Substitutions in an antibody Fv against a cyclophilin-like protein

The target, a cyclophilin-like domain-containing protein from Bacillota (possibly just one domain of it): MKYYINDTLVPVIWEDNASTRSLMEDVSEGDMVISMSRYGGNEQVGSLRKQYRSNDKQMTTHNGDIVLYNSNNLVVFYGSNSWAYTKLGKIDLPEQEVTDLLSNEDVIITIKK

The starting Fv: VH: QVQLVQSGAEVKKPGASVKVSCKASGYTLDSIQISWVRQAPGQGIEWMGWIRTKVDFINYAQKVQGRVTMTTDRSTSTAYMDLRSLRSDDTAVYYCAREKLPSKKDGNSNTGMEVWGQGTTVTVSS VL: DVVMTQSPLSLPVTLGQPASISCRSSQSLSNSDGQNFLNWFQQRPGQSPRRLIYKASIRDSGVPDRFSGSGSGTDFTLKISRVEAEDVGFYYCMQDFHFQLTFGGGTKVEIK

The two are predicted to dock like this:
């Protein structure tokens, strides 16, 4: 799966779980476009169009972590937070580059096949 | 002047539902966070959830997840909180809250709960 | 859940004297930029809550300067430099750093 922040393609190391397999299936049928909003100066949050299978586990996030919150929300971090999430993947960039991509405005995330 | 005007008091039986309205005057609901809280008689404040209207991100408190629905109607500048399967311990004053002005550009601020509605008393009794 | 612990639970104060309320969180409320997502609310008898302070130390518009907030990370304080009769009521801290927003249990301020 290809992951875009606005128009910038970023490398992602995807988890292999029921959630990411379901996302990949949906993306195979059409691009996924999510309007995001910054929260707490720490994360971008957006609503997915349906509920996905989740397996929430307590974790502490770091810059670039991509998670599913409450089965139907995409969250991508540029800071640390501790909560129960389903991990989807991680942006494979230096932490400051992740912060620069995610901290300055509300972004649009696009996920393509 | 931003004001939030809530619907009137409700008396309900256990198992019923209640829908509380919160009308903003002076401004639209665009690009804002609307929060809902409640306060049982003689008790502290309990958060129930919020909705971010621009991105339709809805976040419910775990304690009420599955029983609550929060919605907005932009044409009437009104937010709604619908609580189902009422129990006697849902007896409380319910408040809505938001920013005084439409969304500030700084998403780092988390600026909800600046302006509060007058409260809506919901009594659940047999 | 982020547990917010206030102390004291009851605070009798003489008019014109200072008052201080503590709030501690079970997790850090600081983001990477050092901003602290801790709010203080006042609820006078029979009224809706009113926000006094946001981001730990910033007073809302129209809040008297006798109210001040301080602290960082997990440890926060609300101070009233000179208590007035109109300051009677309950005071609550609240965190909005984590998605599940939580309030402290409240502190009752009363004139003795």
């Amino acid at each position: 799966m290809k992951y875009y922040i606005n128009d910038t393609l970023v490398p992602v190391i995807w988890e292999d779980n029921a959630s990411t397999r379901s996302l990949m299936e949906d993306v195979s049928e059409g691009d996924m476009v999510i309007s995001m909003s910054r929260y707490g100066g720490n994360e971008q949050v957006g609503s997915l169009r349906k509920q996905y299978r989740s397996n929430d586990k307590q974790m502490t996030t770091h810059n670039g972590d991509i998670v599913l919150y409450n089965s139907n929300n995409l969250v991508v971090f540029y800071g640390s937070n501790s909560w129960a999430y389903t991990k989807l993947g991680k942006i494979d960039l230096p932490e400051q580059e992740v912060t620069d991509l995610l901290s300055n405005e509300d972004v649009i995330i696009t996920i393509k096949k | 002047q931003v004001q939030l005007v809530q619907s009137g008091a409700e008396v309900k039986k256990p198992g019923a539902s209640v829908k509380v309205s919160c009308k903003a005057s002076g401004y639209t609901l665009d690009s804002i966070q609307i929060s809902w809280v409640r306060q049982a008689p003689g008790q502290g404040i309990e958060w129930m959830g919020w909705i971010r209207t621009k991105v339709d991100f809805i976040n419910y408190a775990q304690k009420v997840q599955g029983r609550v629905t929060m919605t907005t109607d932009r044409s009437t500048s009104t937010a709604y909180m619908d609580l189902r399967s009422l129990r006697s311990d849902d007896t409380a004053v319910y408040y809505c809250a938001r920013e005084k002005l439409p969304s500030k550009k700084d998403g780092n601020s988390n600026t909800g709960m600046e302006v509060w509605g007058q409260g809506t008393t919901v009594t659940v009794s047999s | 859940d982020v547990v917010m612990t206030q102390s004291p639970l009851s605070l009798p104060v003489t008019l014109g004297q200072p008052a201080s309320i503590s709030c501690r969180s079970s997790q850090s409320l600081s983001n990477s930029d050092g901003q602290n997502f801790l709010n203080w609310f006042q609820q006078r008898p029979g009224q809706s809550p009113r926000r006094l302070i946001y981001k730990a130390s910033i007073r809302d518009s129209g809040v008297p300067d006798r109210f001040s907030g301080s602290g960082s990370g997990t440890d926060f304080t609300l101070k009233i430099s000179r208590v007035e009769a109109e300051d009677v009521g309950f005071y609550y801290c609240m965190q909005d750093f984590h998605f599940q927003l939580t309030f402290g249990g409240g502190t009752k301020v009363e004139i003795k």

The site was mostly beta strand, taking in the target's Ser35 to Ser47, Tyr69 to Val75, and Asn81 to Trp83. Target Tyr39 met VH Trp50, Arg52 and Asn110 as well as VL CDR3, while VH Phe57 and VL Phe99 both lay against target Val45 and Tyr69. Numbering is sequential along each chain, and residues without a VH or VL label are the target's. All structures and binding effects here came from computation, not experiment.

With VH Arg52 to Thr introduced, predicted affinity held steady, and the starting Fv remained the running best. The arginine had hydrogen bonded to Ser37 and the Arg38 backbone and rested on Tyr39, whereas threonine made no lasting contact. VH Asp56 gained contact with Arg49, but several others were lost, so the arginine's bonds seem to have contributed little overall.

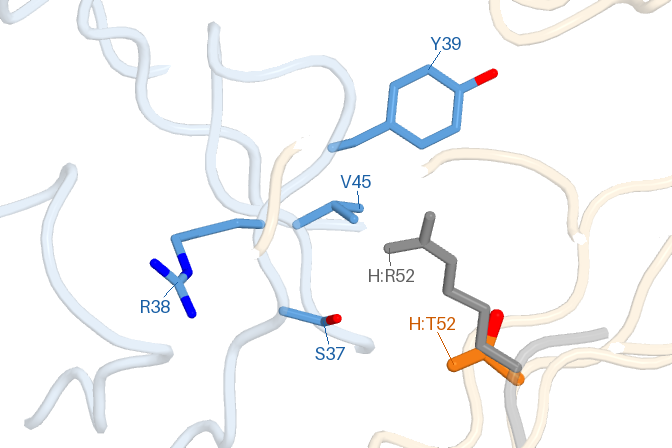
VH Arg52 to Thr near Ser37, Arg38 and Tyr39, with the old side chain gray, the new one orange and target residues blue. Here and below, any dashes link polar atoms that lie close in one sampled model; the text counts only contacts that most of the models share.

Judged against the running best, VL Phe97 to Gly weakened predicted binding and was dropped. The ring had covered Asn42 and Asn81; glycine only grazed Tyr39 and Asn81. VH Phe57 and Asn59 also lost their packing against Tyr69. Removing the side chain probably left this polar patch uncovered, and glycine may have loosened the loop.

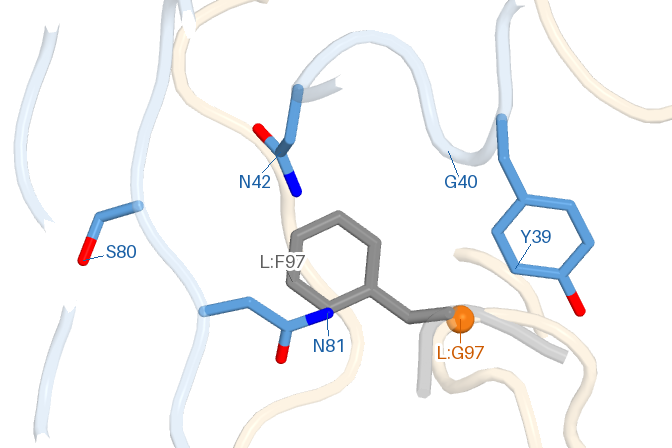
VL Phe97 to Gly near Tyr39, Asn42 and Asn81.

Predicted affinity for the mutant with VL Asn31 to Met, Phe37 to Ile and Phe97 to Leu went down sharply, and it was discarded. The original residues had surrounded the Gly40 turn, with VL Asn31 bonding to its backbone, VL Phe37 lying against it and VL Phe97 covering Asn42. Methionine cannot donate that bond, and both rings were gone. No reliable complex was modelled, however, so the damage cannot be assigned.

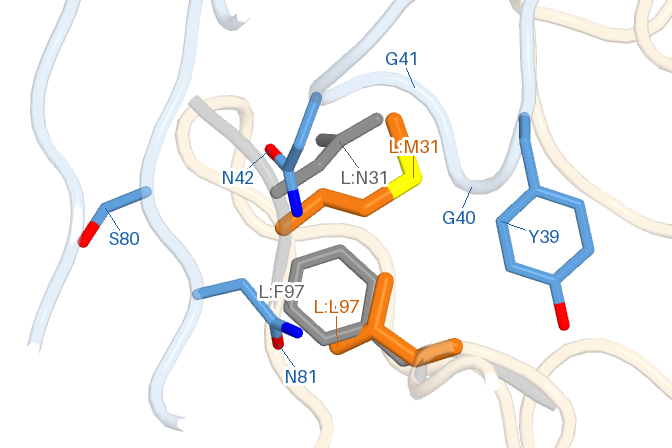
VL Phe97 to Leu and Asn31 to Met near Gly40, Asn42 and Asn81.

For VH Asn110 to Ile with VL Phe99 to Glu and Leu101 to Met, modelled binding deteriorated greatly, and none was kept. VH Asn110 had bonded to the Gly40 backbone, VL Leu101 had brushed Tyr39, and VL Phe99 had sat among Tyr39, Glu43, Val45, Tyr69 and Val75. A carboxylate in that largely nonpolar pocket, beside Glu43, is a plausible culprit, though the binding mode was too uncertain to tell.

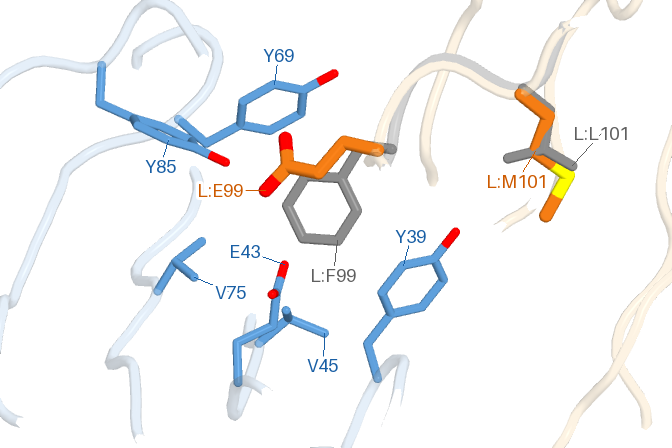
VL Phe99 to Glu and Leu101 to Met, laid onto the earlier design's pose, near Tyr39, Glu43, Val45 and Tyr69.

With VH Val55 to Ile, VH Ser103 to Lys and VL Phe99 to Met introduced, predicted affinity rose, making this the running best. VH Ile55 covered Ser35 to Ser37 as valine had, and VH position 103 had no stable contact either way. VL Met99 kept Tyr39, Val45 and Tyr69 but let go of Glu43 and Val75. Elsewhere, VH Gln65 gained a hydrogen bond to Asn70, and VH Phe57 moved from Tyr69 toward Ser47. Flexible methionine may fit the pocket more comfortably, but this mutant alone could not apportion the credit.

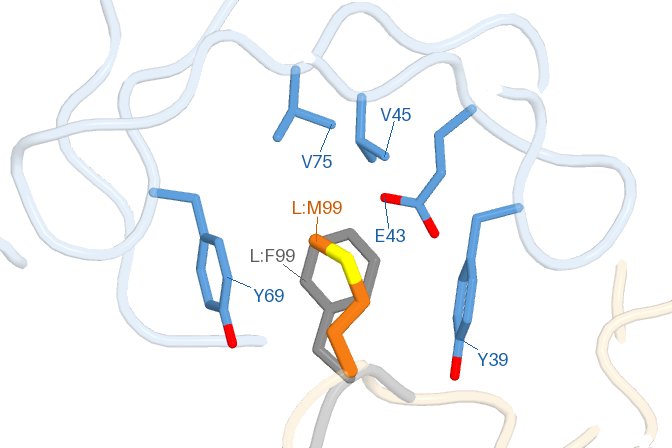
VL Phe99 to Met among Tyr39, Glu43, Val45, Tyr69 and Val75.

Judged against the running best, VH Arg52 to Asn, Lys54 to Asp and Asn108 to Asp left predicted binding about the same and were not adopted. VH Asn52 merely grazed Ser37, giving up the arginine's hydrogen bonds, and the other two positions had no persistent contact before or after. A new salt bridge from VH Asp56 to Arg49 may have compensated, although VH Gln65 lost its bond to Asn70.

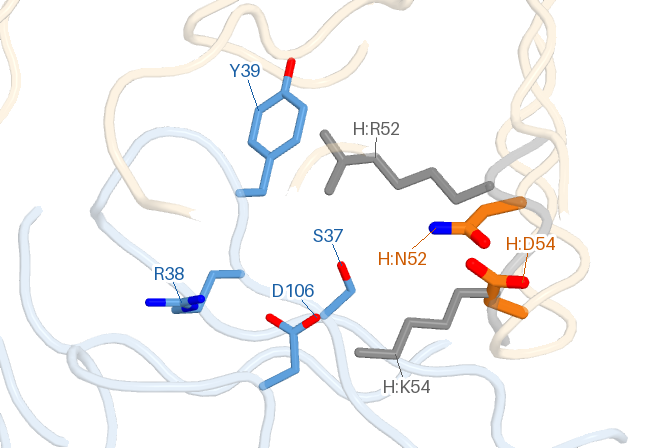
VH Arg52 to Asn and Lys54 to Asp near Ser37, Arg38 and Tyr39.

Predicted affinity for the VL Gln27 to Lys, Phe37 to Tyr and Phe97 to Met mutant went down, so it was set aside. VL Lys27 reached Trp83, where glutamine had only skimmed Ser82. But VL Tyr37 scarcely met Gly40, and VL Met97 lost the packing on Asn42 and Asn81 along with a backbone bond to Asn81. Looser contact around the turn apparently outweighed the gain at the edge.

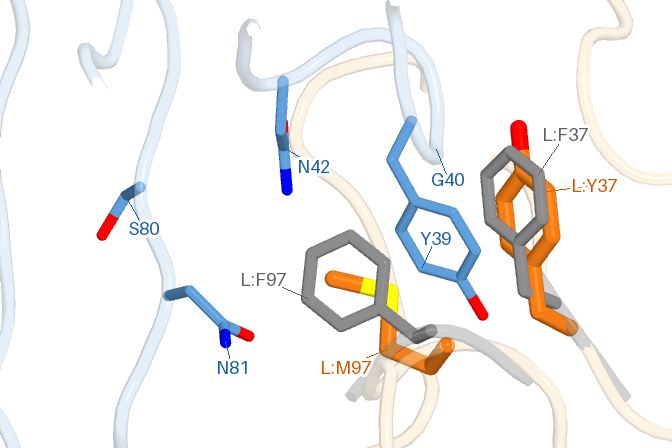
VL Phe97 to Met and Phe37 to Tyr near Gly40, Asn42 and Asn81.

For VH Phe57 to Ala with VL Phe97 to Leu and Met99 to Trp, modelled binding deteriorated severely, and the running best stood. These positions had covered the Val45 to Ser47 strand, the Asn42 and Asn81 patch, and the pocket beside Tyr39, respectively. Tryptophan may be too bulky for that pocket, but without a trustworthy structure the other substitutions remain suspects too.

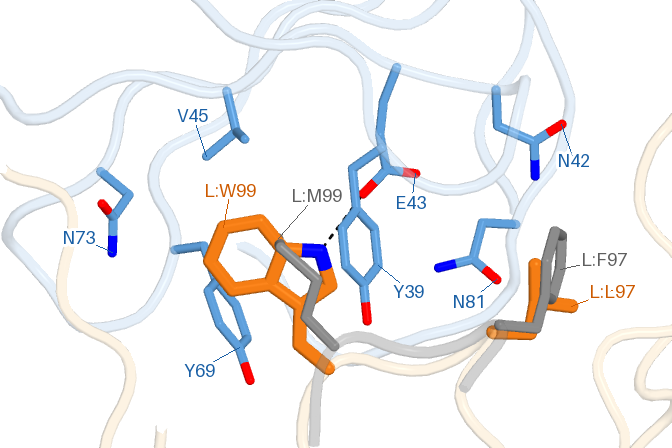
VL Met99 to Trp and Phe97 to Leu near Tyr39, Asn42, Val45, Tyr69 and Asn81.

With VH Lys104 to Val, VL Phe97 to Tyr and VL Met99 to Leu introduced, predicted affinity fell steeply, and all were dropped. VH Lys104 had only brushed Arg38, while the VL residues had packed against Asn81 and Tyr39, respectively. Both VL substitutions look conservative, yet no convincing pose emerged. Branched leucine might fit differently from methionine, but the contacts offer no explanation.

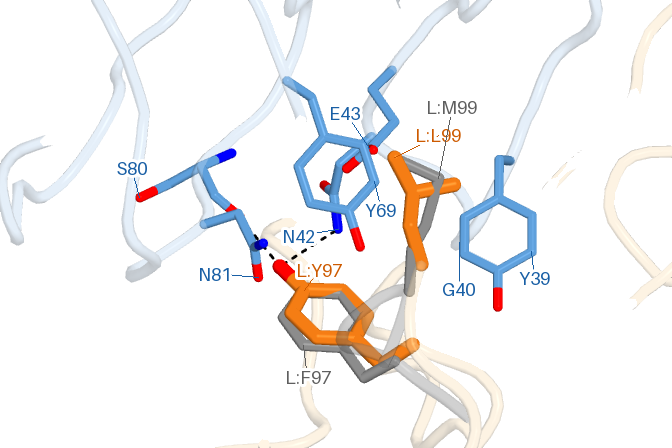
VL Phe97 to Tyr and Met99 to Leu near Tyr39, Asn42, Tyr69 and Asn81.

Judged against the running best, VH Asp106 to Asn with VL Asn31 to Glu and Phe37 to Gln diminished predicted binding and was not kept. VH position 106 stayed out of regular contact. VL Glu31 lay against Gly40 and Gly41, its backbone partner now Gly41 instead of Gly40, while VL Gln37 hardly reached Gly40. Glycine exposes flat backbone that a ring covers well, so losing the phenylalanine may have mattered.

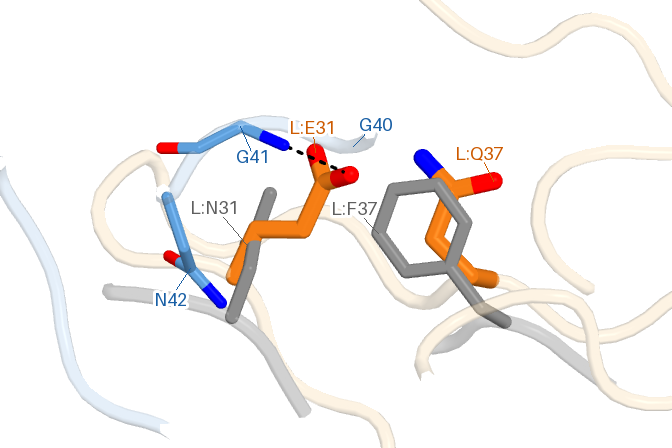
VL Asn31 to Glu and Phe37 to Gln near Gly40, Gly41 and Asn42.

Predicted affinity for the mutant with VH Arg52 to Pro, VL Ser32 to Glu and VL Leu101 to Phe went far down, and it was discarded. No dependable complex was obtained. Since threonine and asparagine had been tolerated at VH 52, distortion by proline is a likelier problem than the missing arginine bonds. The larger VL residues could also have crowded Asn42 and Tyr39, which their predecessors only grazed.

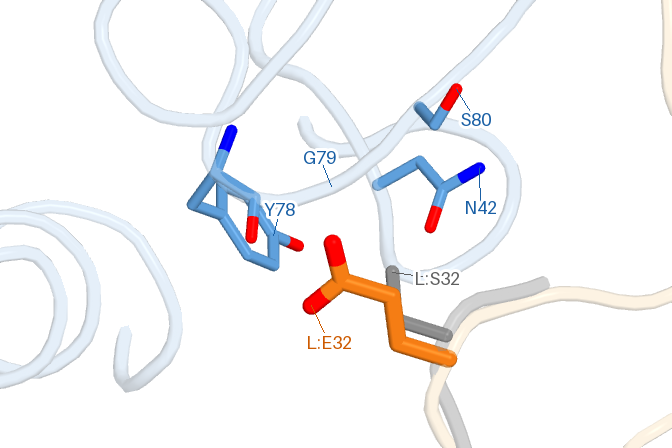
VL Ser32 to Glu, laid onto the earlier design's pose, near Asn42, Tyr78 and Gly79.

For VL Phe97 to Arg, modelled binding held steady, and phenylalanine stayed. Arginine exchanged the packing on Asn42 and Asn81 for hydrogen bonds to Asn81 and the Ser80 backbone, and VL Val2 gained contact with Trp83. This polar patch appears to accept either a covering ring or a long hydrogen bond donor, and glycine had offered neither.

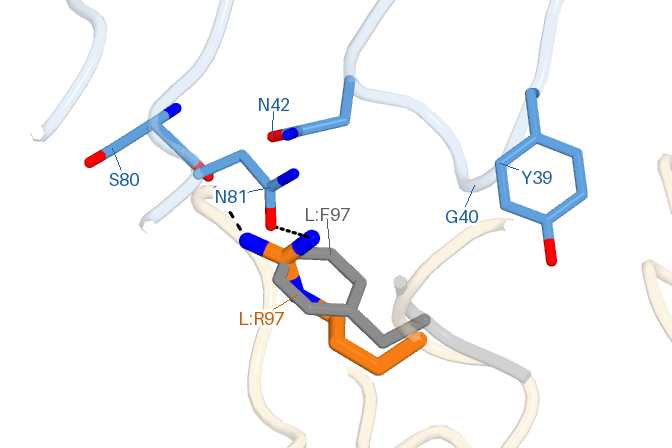
VL Phe97 to Arg near Asn42, Ser80 and Asn81.

With VH Phe57 to Val introduced, predicted affinity rose, and this became the running best. Valine kept Val45 and Gly46 but gave up the ring's contacts with Ser47 and Asn73. The neighboring VH Ile58 backbone now hydrogen bonded to those same residues, and VH Asn59 packed against Tyr69 again, though VH Ile55 lost Met36 and Ser37. The smaller side chain probably let the VH strand settle closer to the target.

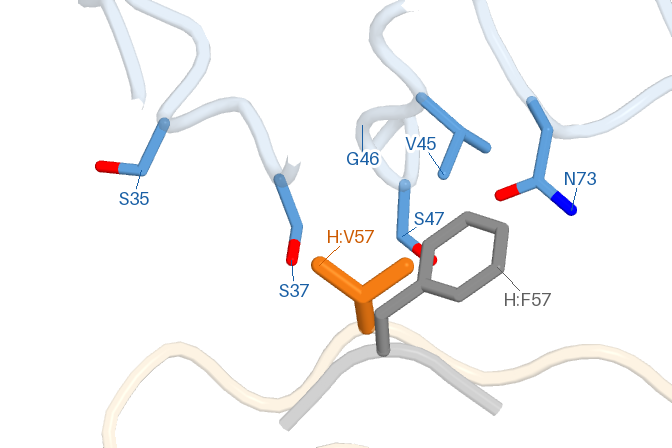
VH Phe57 to Val near Val45, Gly46, Ser47 and Asn73.

Judged against the running best, VH Ile32 to Val, VH Pro102 to Ser and VL Leu101 to Glu improved predicted binding, and all were carried forward. VH position 32 remained off the interface, and VH position 102 still only brushed Arg38. VL Glu101 hydrogen bonded to Tyr39, which leucine had scarcely reached. A carboxylate is a good partner for a tyrosine hydroxyl, making this the most visible explanation, but it was never tested alone.

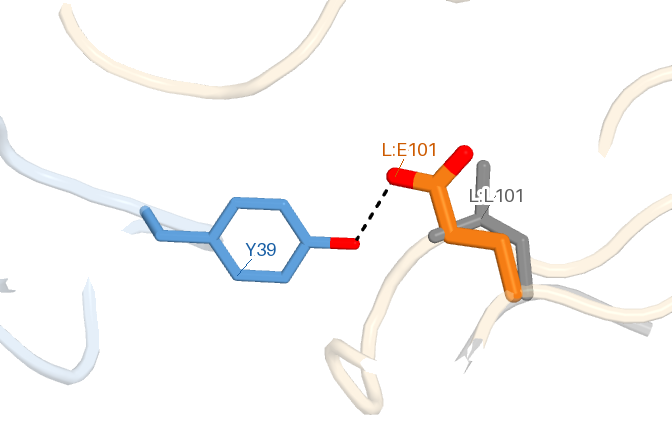
VL Leu101 to Glu beside Tyr39.

Predicted affinity for the mutant with VH Ile58 to His, VH Asn108 to Asp and VL Met99 to Tyr went down greatly, and it was rejected. VH His58 lost the backbone bond to Asn73, and VH Asp108 lost the packing on Arg38. VL Tyr99 bonded to Glu43 but left Val45 and Val75, both of which methionine had by then been touching. VH Tyr60, Gln62 and Gln65 also lost their bonds to Asn70. This suggests a shifted interface, which a new VH Asp56 salt bridge to Arg49 did not rescue.

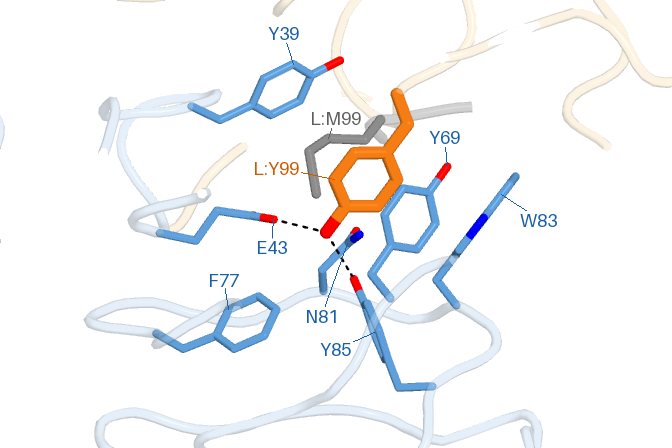
VL Met99 to Tyr near Tyr39, Glu43 and Tyr69.

For VL Met99 to Phe, modelled binding deteriorated, so methionine stayed. The ring touched Tyr39, Val45, Tyr69 and Val75 as methionine had and added Glu43, while VL Phe97 lost its packing on Asn81. The rigid ring may have nudged the loop out of place. This isolated reversion suggests that methionine contributed to the earlier gain.

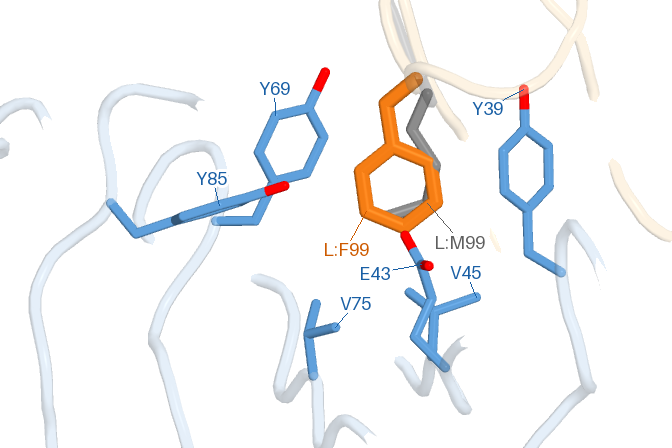
VL Met99 to Phe among Tyr39, Glu43, Val45, Tyr69 and Val75.

With VH Ile58 to Thr introduced, predicted affinity held steady, and isoleucine was retained. The bond to Asn73 survived, as expected for a backbone interaction. VH Gln65 lost its contacts with Asn70 at no evident cost.

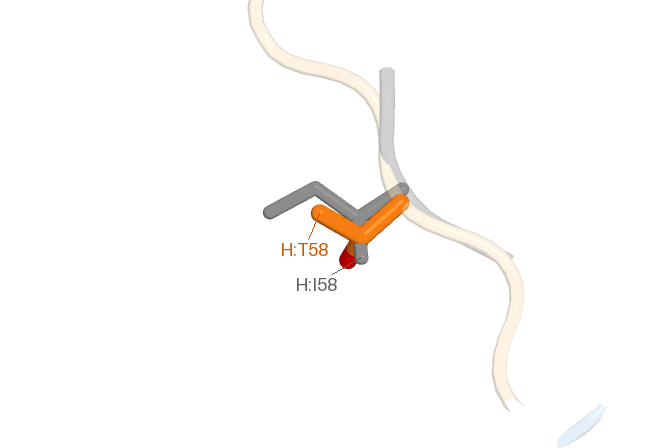
VH Ile58 to Thr, with no target residue close enough to be drawn.

The best design overall carried VH Val32, Ile55, Val57, Ser102 and Lys103 with VL Met99 and Glu101. It was predicted to bind far better than the start, with a confidently modelled interface.

Its sequence: VH: QVQLVQSGAEVKKPGASVKVSCKASGYTLDSVQISWVRQAPGQGIEWMGWIRTKIDVINYAQKVQGRVTMTTDRSTSTAYMDLRSLRSDDTAVYYCAREKLSKKKDGNSNTGMEVWGQGTTVTVSS VL: DVVMTQSPLSLPVTLGQPASISCRSSQSLSNSDGQNFLNWFQQRPGQSPRRLIYKASIRDSGVPDRFSGSGSGTDFTLKISRVEAEDVGFYYCMQDFHMQETFGGGTKVEIK

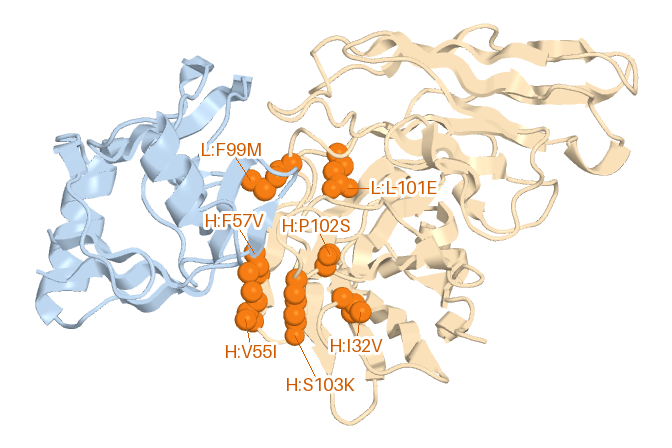
The final complex, with the target pale blue, the binder pale orange and side chains that differ from the start as orange spheres.

The predictions favor a binder built around Tyr39, with VH Trp50 and Asn110 packed against it and, more tentatively, an acceptor such as glutamate at VL 101. In the pocket formed by Tyr39, Val45, Tyr69 and Val75, they favor flexible, nonpolar methionine at VL 99 over phenylalanine; glutamate, leucine, tyrosine and tryptophan appeared only in combinations that fared far worse. Over Val45 and Gly46 they favor a compact valine at VH 57, leaving the adjacent backbone free to bond to Asn73. VH Asn59 and VL Gln100 supplied hydrogen bonds to Tyr69, and the VH framework bonded to Asn70.

Around the Gly40 turn, the predictions favor keeping VL Asn31 and Phe37, though neither was changed alone, and phenylalanine or arginine at VL 97 against Asn81. VH 52 was more forgiving than its hydrogen bonds suggested. The things to avoid are glycine at VL 97, a bulky ring at VH 57 and, less certainly, proline at VH 52 or a charge in the VL 99 pocket.